User: The target is a DUF1127 domain-containing protein from Pseudomonadota, possibly just one domain of it: MATEHSTKPMPLRLHIAQFQWANAMMRAANRALARGDEAALARIGFSAEHVDELRQSGGFPERVFRANYRTIAYLRRHGGRHAH

The starting binder is a nanobody: EVQLVESGGGLVQPGGSLRLSCAASGVSFDFSTMGWFRQAPGKGREFVATHSRFLSLGRTNYADSVKGRFTISRDNAGNSVYLQMNSLRAEDTAVYYCLFGIGPGPRLSSPYYYWGQGTQVTVSS

Modelled complex:
Amino acid sequence: MATEHSTKPMPLRLHIAQFQWANAMMRAANRALARGDEAALARIGFSAEHVDELRQSGGFPERVFRANYRTIAYLRRHGGRHAH
Amino acid sequence: EVQLVESGGGLVQPGGSLRLSCAASGVSFDFSTMGWFRQAPGKGREFVATHSRFLSLGRTNYADSVKGRFTISRDNAGNSVYLQMNSLRAEDTAVYYCLFGIGPGPRLSSPYYYWGQGTQVTVSS
Repeated sequence: MATEHSTKPMPLRLHIAQFQWANAMMRAANRALARGDEAALARIGFSAEHVDELRQSGGFPERVFRANYRTIAYLRRHGGRHAH
Repeated sequence: EVQLVESGGGLVQPGGSLRLSCAASGVSFDFSTMGWFRQAPGKGREFVATHSRFLSLGRTNYADSVKGRFTISRDNAGNSVYLQMNSLRAEDTAVYYCLFGIGPGPRLSSPYYYWGQGTQVTVSS
């Protein structure tokens, strides 16, 4: 079913918070993986396929976090010229 | 920063082909979805195709109206997504928008999206 996507700009605070939330969730996943707590990974929302990929990769690498941190830094510096 | 730059639109006869490109500048996201929506005159936006990345995994999804004719792909190193459109029909005429979002799906994705400015595809005899 076709749906109309909103094109309204997201408030800068919310835009930054979503990247921060993503990093926090991925760090929680890495901690759960390191302690062997697969039930915690499922509670976060990862499918079995995702858990297998995380296990093979050893978790989310620092480059993913760094990419999000760079985006957050850019948004703070330039006031959120980001989405159409 | 994330910016989306679309290209490849144009005028083509029915049965023809076009290849759309979208580059997301700034970063490679191993936890992201890129894709395409389209909007025909007087209609709402319609889902076309997505490619979701989760580390080395990739998953594609297509609207039924384009299955078998359109192919979405994503480069291995960058944040570019492509839409190969074959066997084009008049009803494919629309502005095609590139989409980028954090996360691989509804439970693990930001509700926030980046949209491109759109590229016009016109299929006319």

Where does it sit?

Advisor: On a mostly helical surface, including the target's hydrophobic M25, M26, F46 and F60, acidic E49 and E53, and basic R63. Numbering runs sequentially along each chain, without an antibody scheme. All structures and outcomes here are model predictions, and experiments might disagree.

User: Each round modifies the incumbent, the best binder so far. Is L to F at position 55, with S to G at 110, deleterious to binding?

Advisor: Yes, it is predicted to be deleterious. In CDR2, L55 rests on target E53, L54 and F60; in CDR3, S110 hydrogen-bonds to target Q18. Phenylalanine adds bulk and glycine removes the hydroxyl, but the variant has no reliable placement to show which matters.

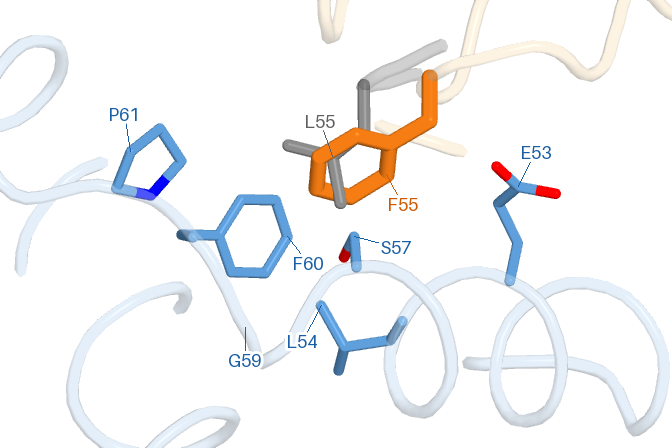
L to F at 55 near target E53, L54 and F60, with the old side chain gray, the new orange and target residues blue. Each close-up shows one of several predicted models, with close polar atoms joined by dashes; the discussion ignores those that don't recur across predictions.

User: Determine whether binding rises after G to N at position 26 and L to P at 55.

Advisor: No, predicted binding falls sharply, and the pose becomes uncertain. G26 in CDR1 has no stable contact to lose. Proline may bend CDR2 and give up leucine's packing on target F60.

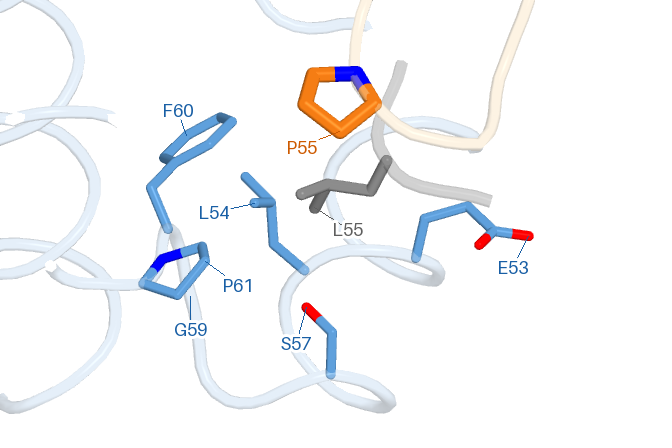
L to P at 55 near target L54 and F60.

User: Do S to D at position 28 and S to G at 110 weaken binding?

Advisor: Yes, in the prediction they do. S28 only grazes target A67, whereas D28 forms a salt bridge with target R63. However, G110 loses the hydrogen bond to target Q18, and the pose shifts. A new charge pair does not guarantee a net gain.

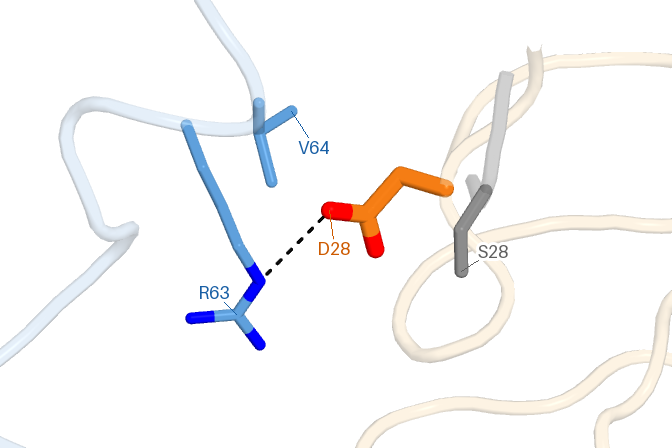
S to D at 28 near target R63 and V64.

User: Characterise the effect of D to S at position 30 and F to S at 31.

Advisor: Very unfavourable: modelled binding suffers, with no dependable pose. These CDR1 substitutions remove both the charge pairing with target R63 and the ring lying against target M25, M26 and F60. Small, polar serine probably replaces neither.

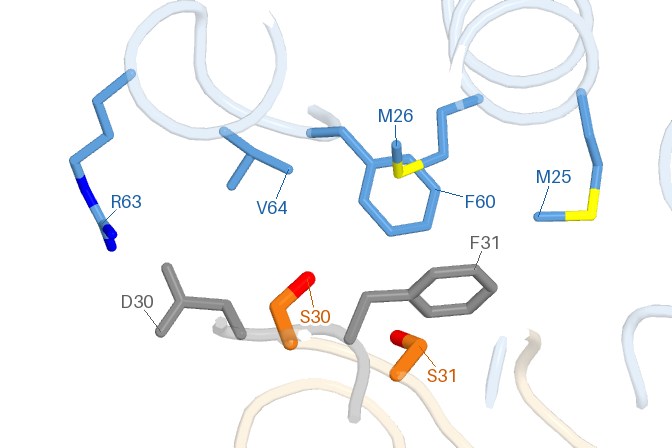
D to S at 30 and F to S at 31 near target M25, F60 and R63.

User: How do D to F at position 30, R to E at 53 and S to G at 110 change affinity?

Advisor: They probably lower it greatly, and the model cannot place the variant. The side chains bonding to target R63 and Q18 both go. Binder R53 has no lasting contact, but reversing its charge near an acidic surface could add repulsion.

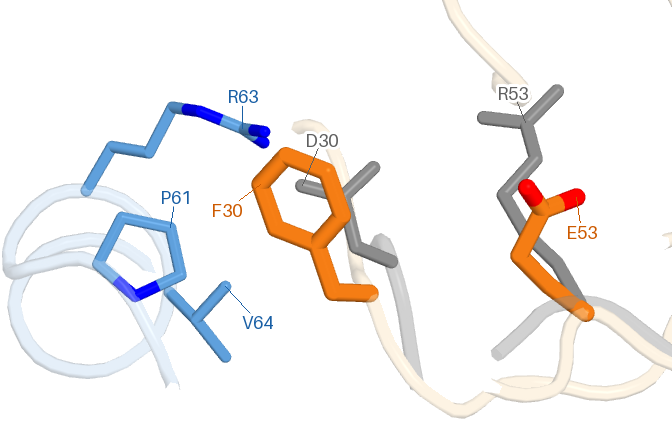
D to F at 30 and R to E at 53, overlaid on the earlier pose near target R63 and V64.

User: Is S to G at position 110, with Y to F at 112 and Y to N at 113, deleterious?

Advisor: Yes, the prediction is deleterious. These CDR3 residues meet target Q18, M10 and H5 respectively, and the altered loop finds no trustworthy pose. Every variant with G110 has lost, although that substitution never appears alone.

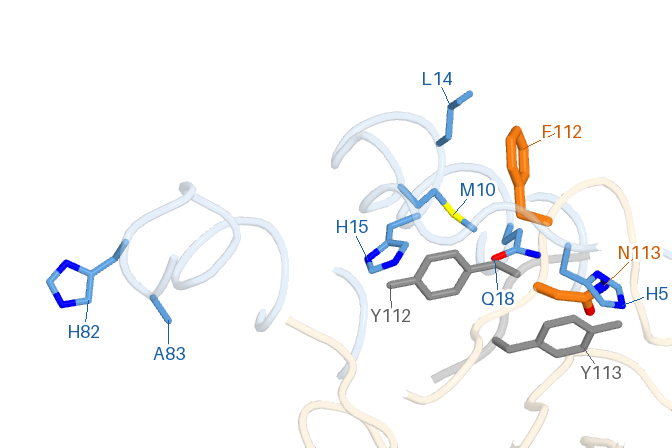
Y to F at 112 and Y to N at 113 near target H5, M10 and Q18.

User: Determine whether binding rises after D to F at position 30, L to P at 108 and Y to F at 112.

Advisor: No, computed binding falls, with the placement unresolved. F30 cannot pair with target R63, and proline shortens the side chain covering target I44, G45 and F46. F112 keeps the ring that meets target M10, so it seems the mildest change.

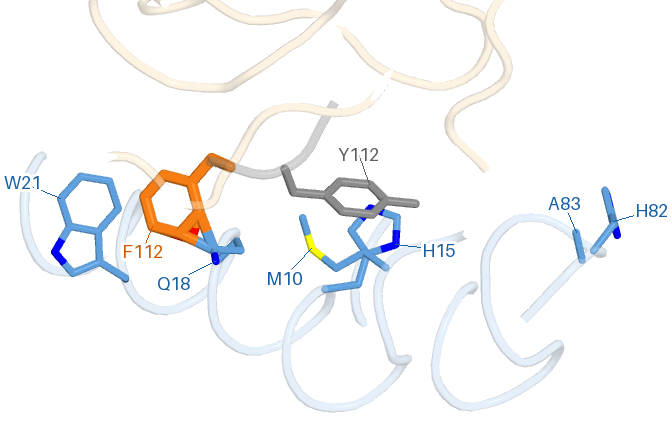
Y to F at 112 near target M10, H15 and Q18.

User: Do F to R at position 54 and S to H at 56 weaken binding?

Advisor: Yes, severely, according to the model, which finds no convincing pose. Binder F54 nestles among target F46, H50, E53, L54 and F60, a partly greasy pocket that may resist a charge. Histidine also replaces a serine that hydrogen-bonds to target E53.

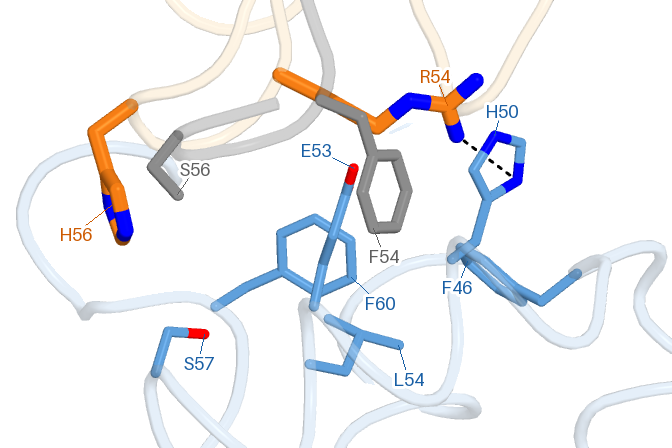
F to R at 54 and S to H at 56 near target F46, E53 and F60.

User: Characterise the effect of L to H at position 55 and L to F at 108.

Advisor: Strongly unfavourable: predicted binding suffers and the pose is unsettled. Both leucines cover hydrophobic target residues, L55 at F60 and L108 at I44 and F46. Flat rings may fit these spots poorly, and histidine adds polarity.

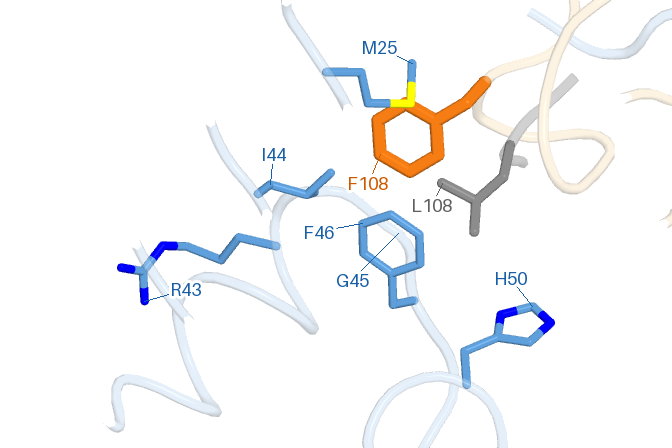
L to F at 108 near target I44, G45 and F46.

User: How do L to S at position 99 and R to K at 107 change affinity?

Advisor: They probably raise it, so both enter the incumbent. Position 99 makes no stable contact before or after, and K107 gives up arginine's faint touch on target G45. The pose shifts, and binder L55 reaches target G59. The contacts hardly explain the gain; CDR3 may settle differently.

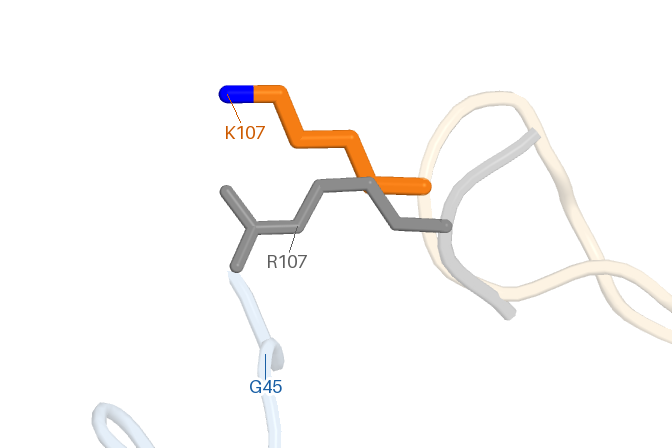
R to K at 107 near target G45.

User: Is R to F at position 59, with Y to R at 114, deleterious?

Advisor: Yes, it is predicted to be highly deleterious, leaving no credible pose. Phenylalanine cannot keep R59's salt bridge to target E49. Y114 now packs against target M10 and H15 and hydrogen-bonds to H15 and Q18, a combination arginine may not reproduce.

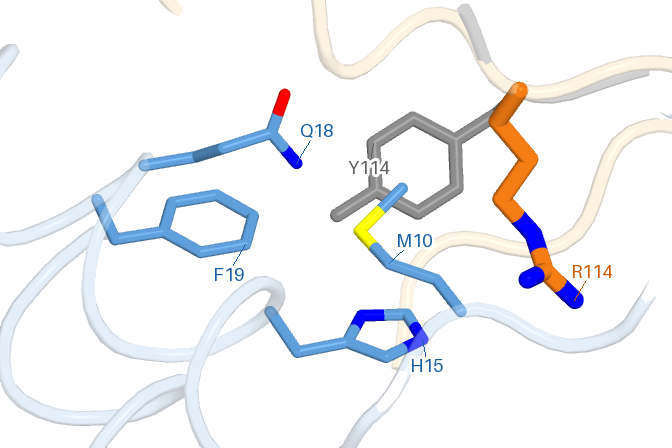
Y to R at 114, overlaid on the earlier pose near target M10, H15 and Q18.

User: Determine whether binding rises after F to H at position 54 and P to V at 104.

Advisor: No, modelled binding falls steeply, and the placement is doubtful. Histidine keeps a ring but may be too polar for target F46 and F60. P104 merely brushes target H50, though replacing it could loosen CDR3.

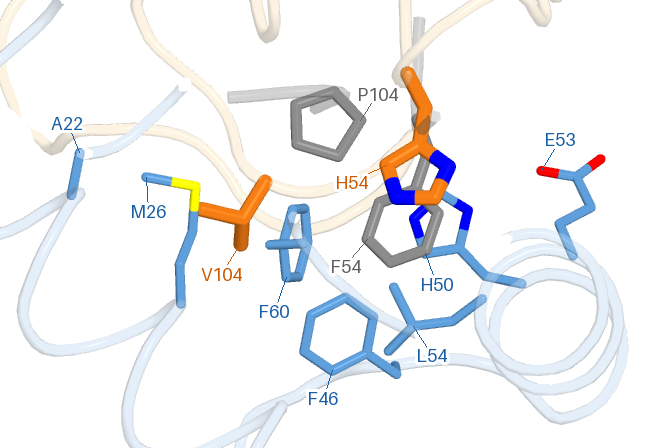
F to H at 54 and P to V at 104 near target F46, H50 and F60.

User: Do F to G at position 31, I to F at 102 and L to P at 108 weaken binding?

Advisor: Yes, greatly, in a prediction with no reliable pose. Three hydrophobic contacts change together: F31 against target W21, A22, M25, M26 and F60; I102 against target Q18, F19 and W21; and L108 against target G45 and F46. Glycine presumably leaves a cavity, but blame cannot be apportioned.

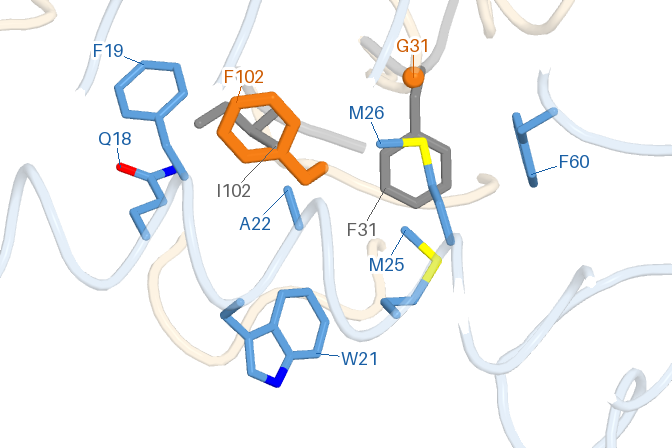
F to G at 31 and I to F at 102 near target F19, W21 and M26.

User: Characterise the effect of V to D at position 27, L to Y at 57 and Y to F at 113.

Advisor: Very unfavourable: computed binding suffers. Position 27 trades packing on target F19 for a salt bridge with target R70, and Y57 loses leucine's hold on target E49 and E53. F113 sits more firmly on target H5, but binder G26 loses its backbone hydrogen bond to target T71. The losses apparently outweigh the gains.

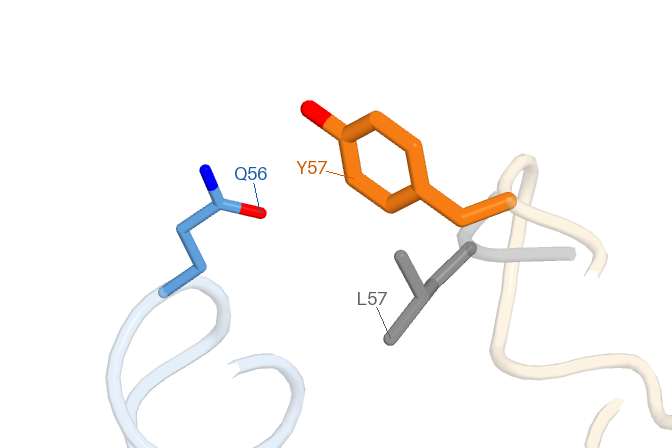
L to Y at 57 near target Q56, with the old binder overlaid on the new pose.

User: How do S to H at position 28 and F to R at 54 change affinity?

Advisor: They probably lower it a great deal, and no clear pose emerges. Histidine adds bulk where S28 now touches target V64. Arginine at 54 again accompanies a large loss, consistent with a pocket that disfavours charge.

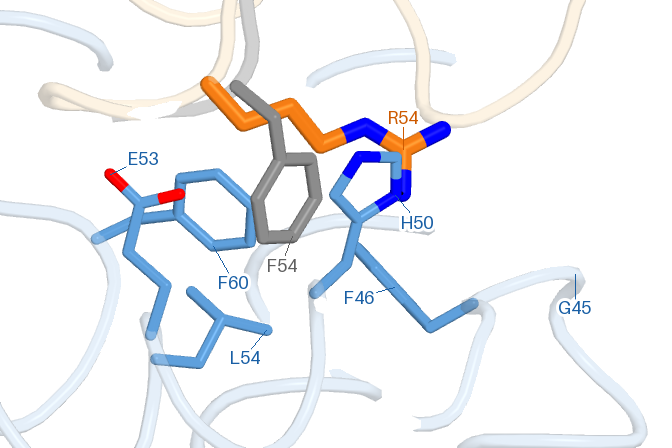
F to R at 54 near target F46, H50 and F60.

User: Is F to M at position 31, with L to Y at 55, deleterious?

Advisor: Yes, markedly so in the model, with the placement uncertain. Methionine stays hydrophobic but lacks F31's broad face for target W21 and M26. Tyrosine may crowd target G59 and F60, where leucine fits.

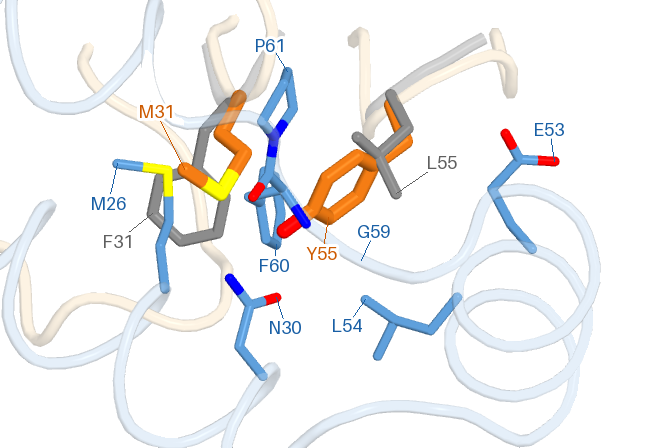
F to M at 31 and L to Y at 55, overlaid on the earlier pose near target M26, G59 and F60.

User: Determine whether binding rises after L to Y at position 57 and Y to K at 114.

Advisor: No, predicted binding falls heavily, without a dependable pose. Tyrosine may again be too large beside target E49 and E53. Lysine, like arginine earlier, removes the ring lying on target H15.

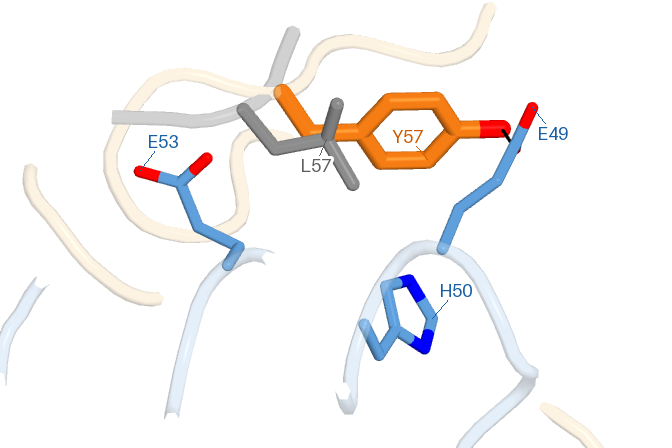
L to Y at 57 near target E49, H50 and E53.

User: Do F to V at position 31 and L to P at 57 weaken binding?

Advisor: Yes, the model expects a large loss and cannot settle the pose. Valine is probably too short to span target W21, M26 and F60. Proline may distort CDR2 where it meets target E49 and E53.

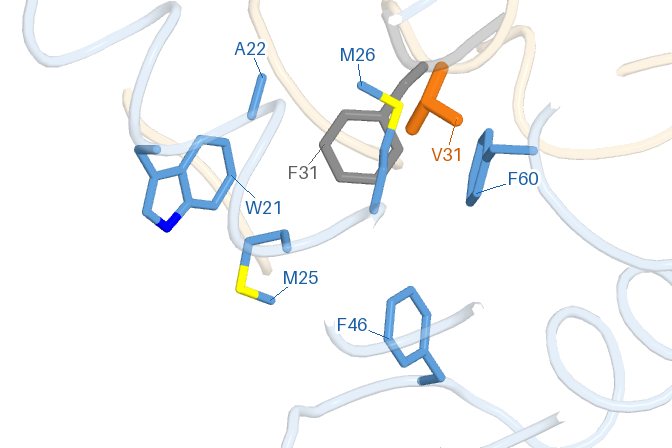
F to V at 31, overlaid on the earlier pose near target W21, M26 and F60.

User: Characterise the effect of S to D at position 28, F to L at 54 and Y to Q at 113.

Advisor: Favourable: predicted binding improves, and all three enter the incumbent. Binder L54 keeps phenylalanine's partners, target F46, H50, E53, L54 and F60, suggesting that the pocket needs hydrophobicity more than a ring. D28 leaves target V64 and only skims A67, without its earlier salt bridge. Q113 swaps a faint touch on target H5 for one on M10.

Elsewhere, binder F31 gains target F46 but loses M25, while binder L57 and P104 pack against target H50. No single substitution can take the credit.

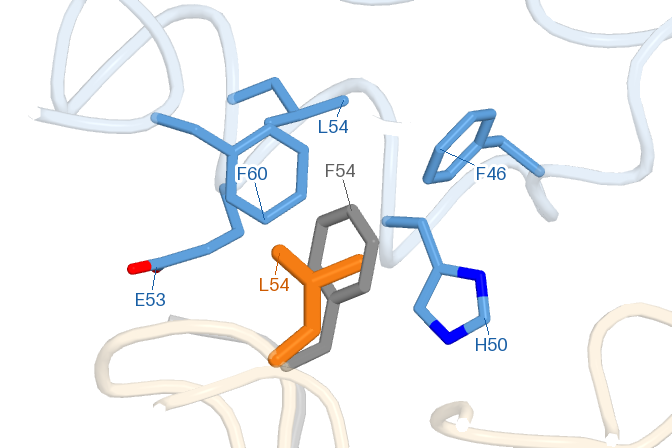
F to L at 54 near target F46, H50, L54 and F60.

User: Which design is best overall?

Advisor: The one carrying D28, L54, S99, K107 and Q113: EVQLVESGGGLVQPGGSLRLSCAASGVDFDFSTMGWFRQAPGKGREFVATHSRLLSLGRTNYADSVKGRFTISRDNAGNSVYLQMNSLRAEDTAVYYCSFGIGPGPKLSSPYQYWGQGTQVTVSS

It is predicted to bind far better than the starting nanobody, with moderate confidence in the interface.

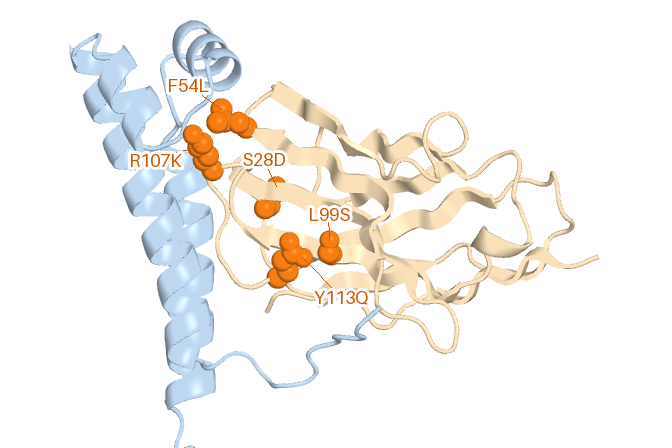
The final complex, with the target pale blue, the binder pale orange and side chains differing from the start as orange spheres.

User: What does this target want from a binder?

Advisor: The predictions favour a hydrophobic centre: phenylalanine at binder position 31, leucines at 54, 55, 57 and 108, and isoleucine at 102, together covering target F19, W21, M26, F46, H50 and F60. Around it, they favour binder D30 and R59 pairing with target R63 and E49, S56 and S110 hydrogen-bonding to target E53 and Q18, and Y114 against target H15.

They disfavour polar or charged residues at 54, replacing the ring at 31 or 114, and rings or proline at 55, 57 and 108. Because substitutions always come in groups, each preference is an inference.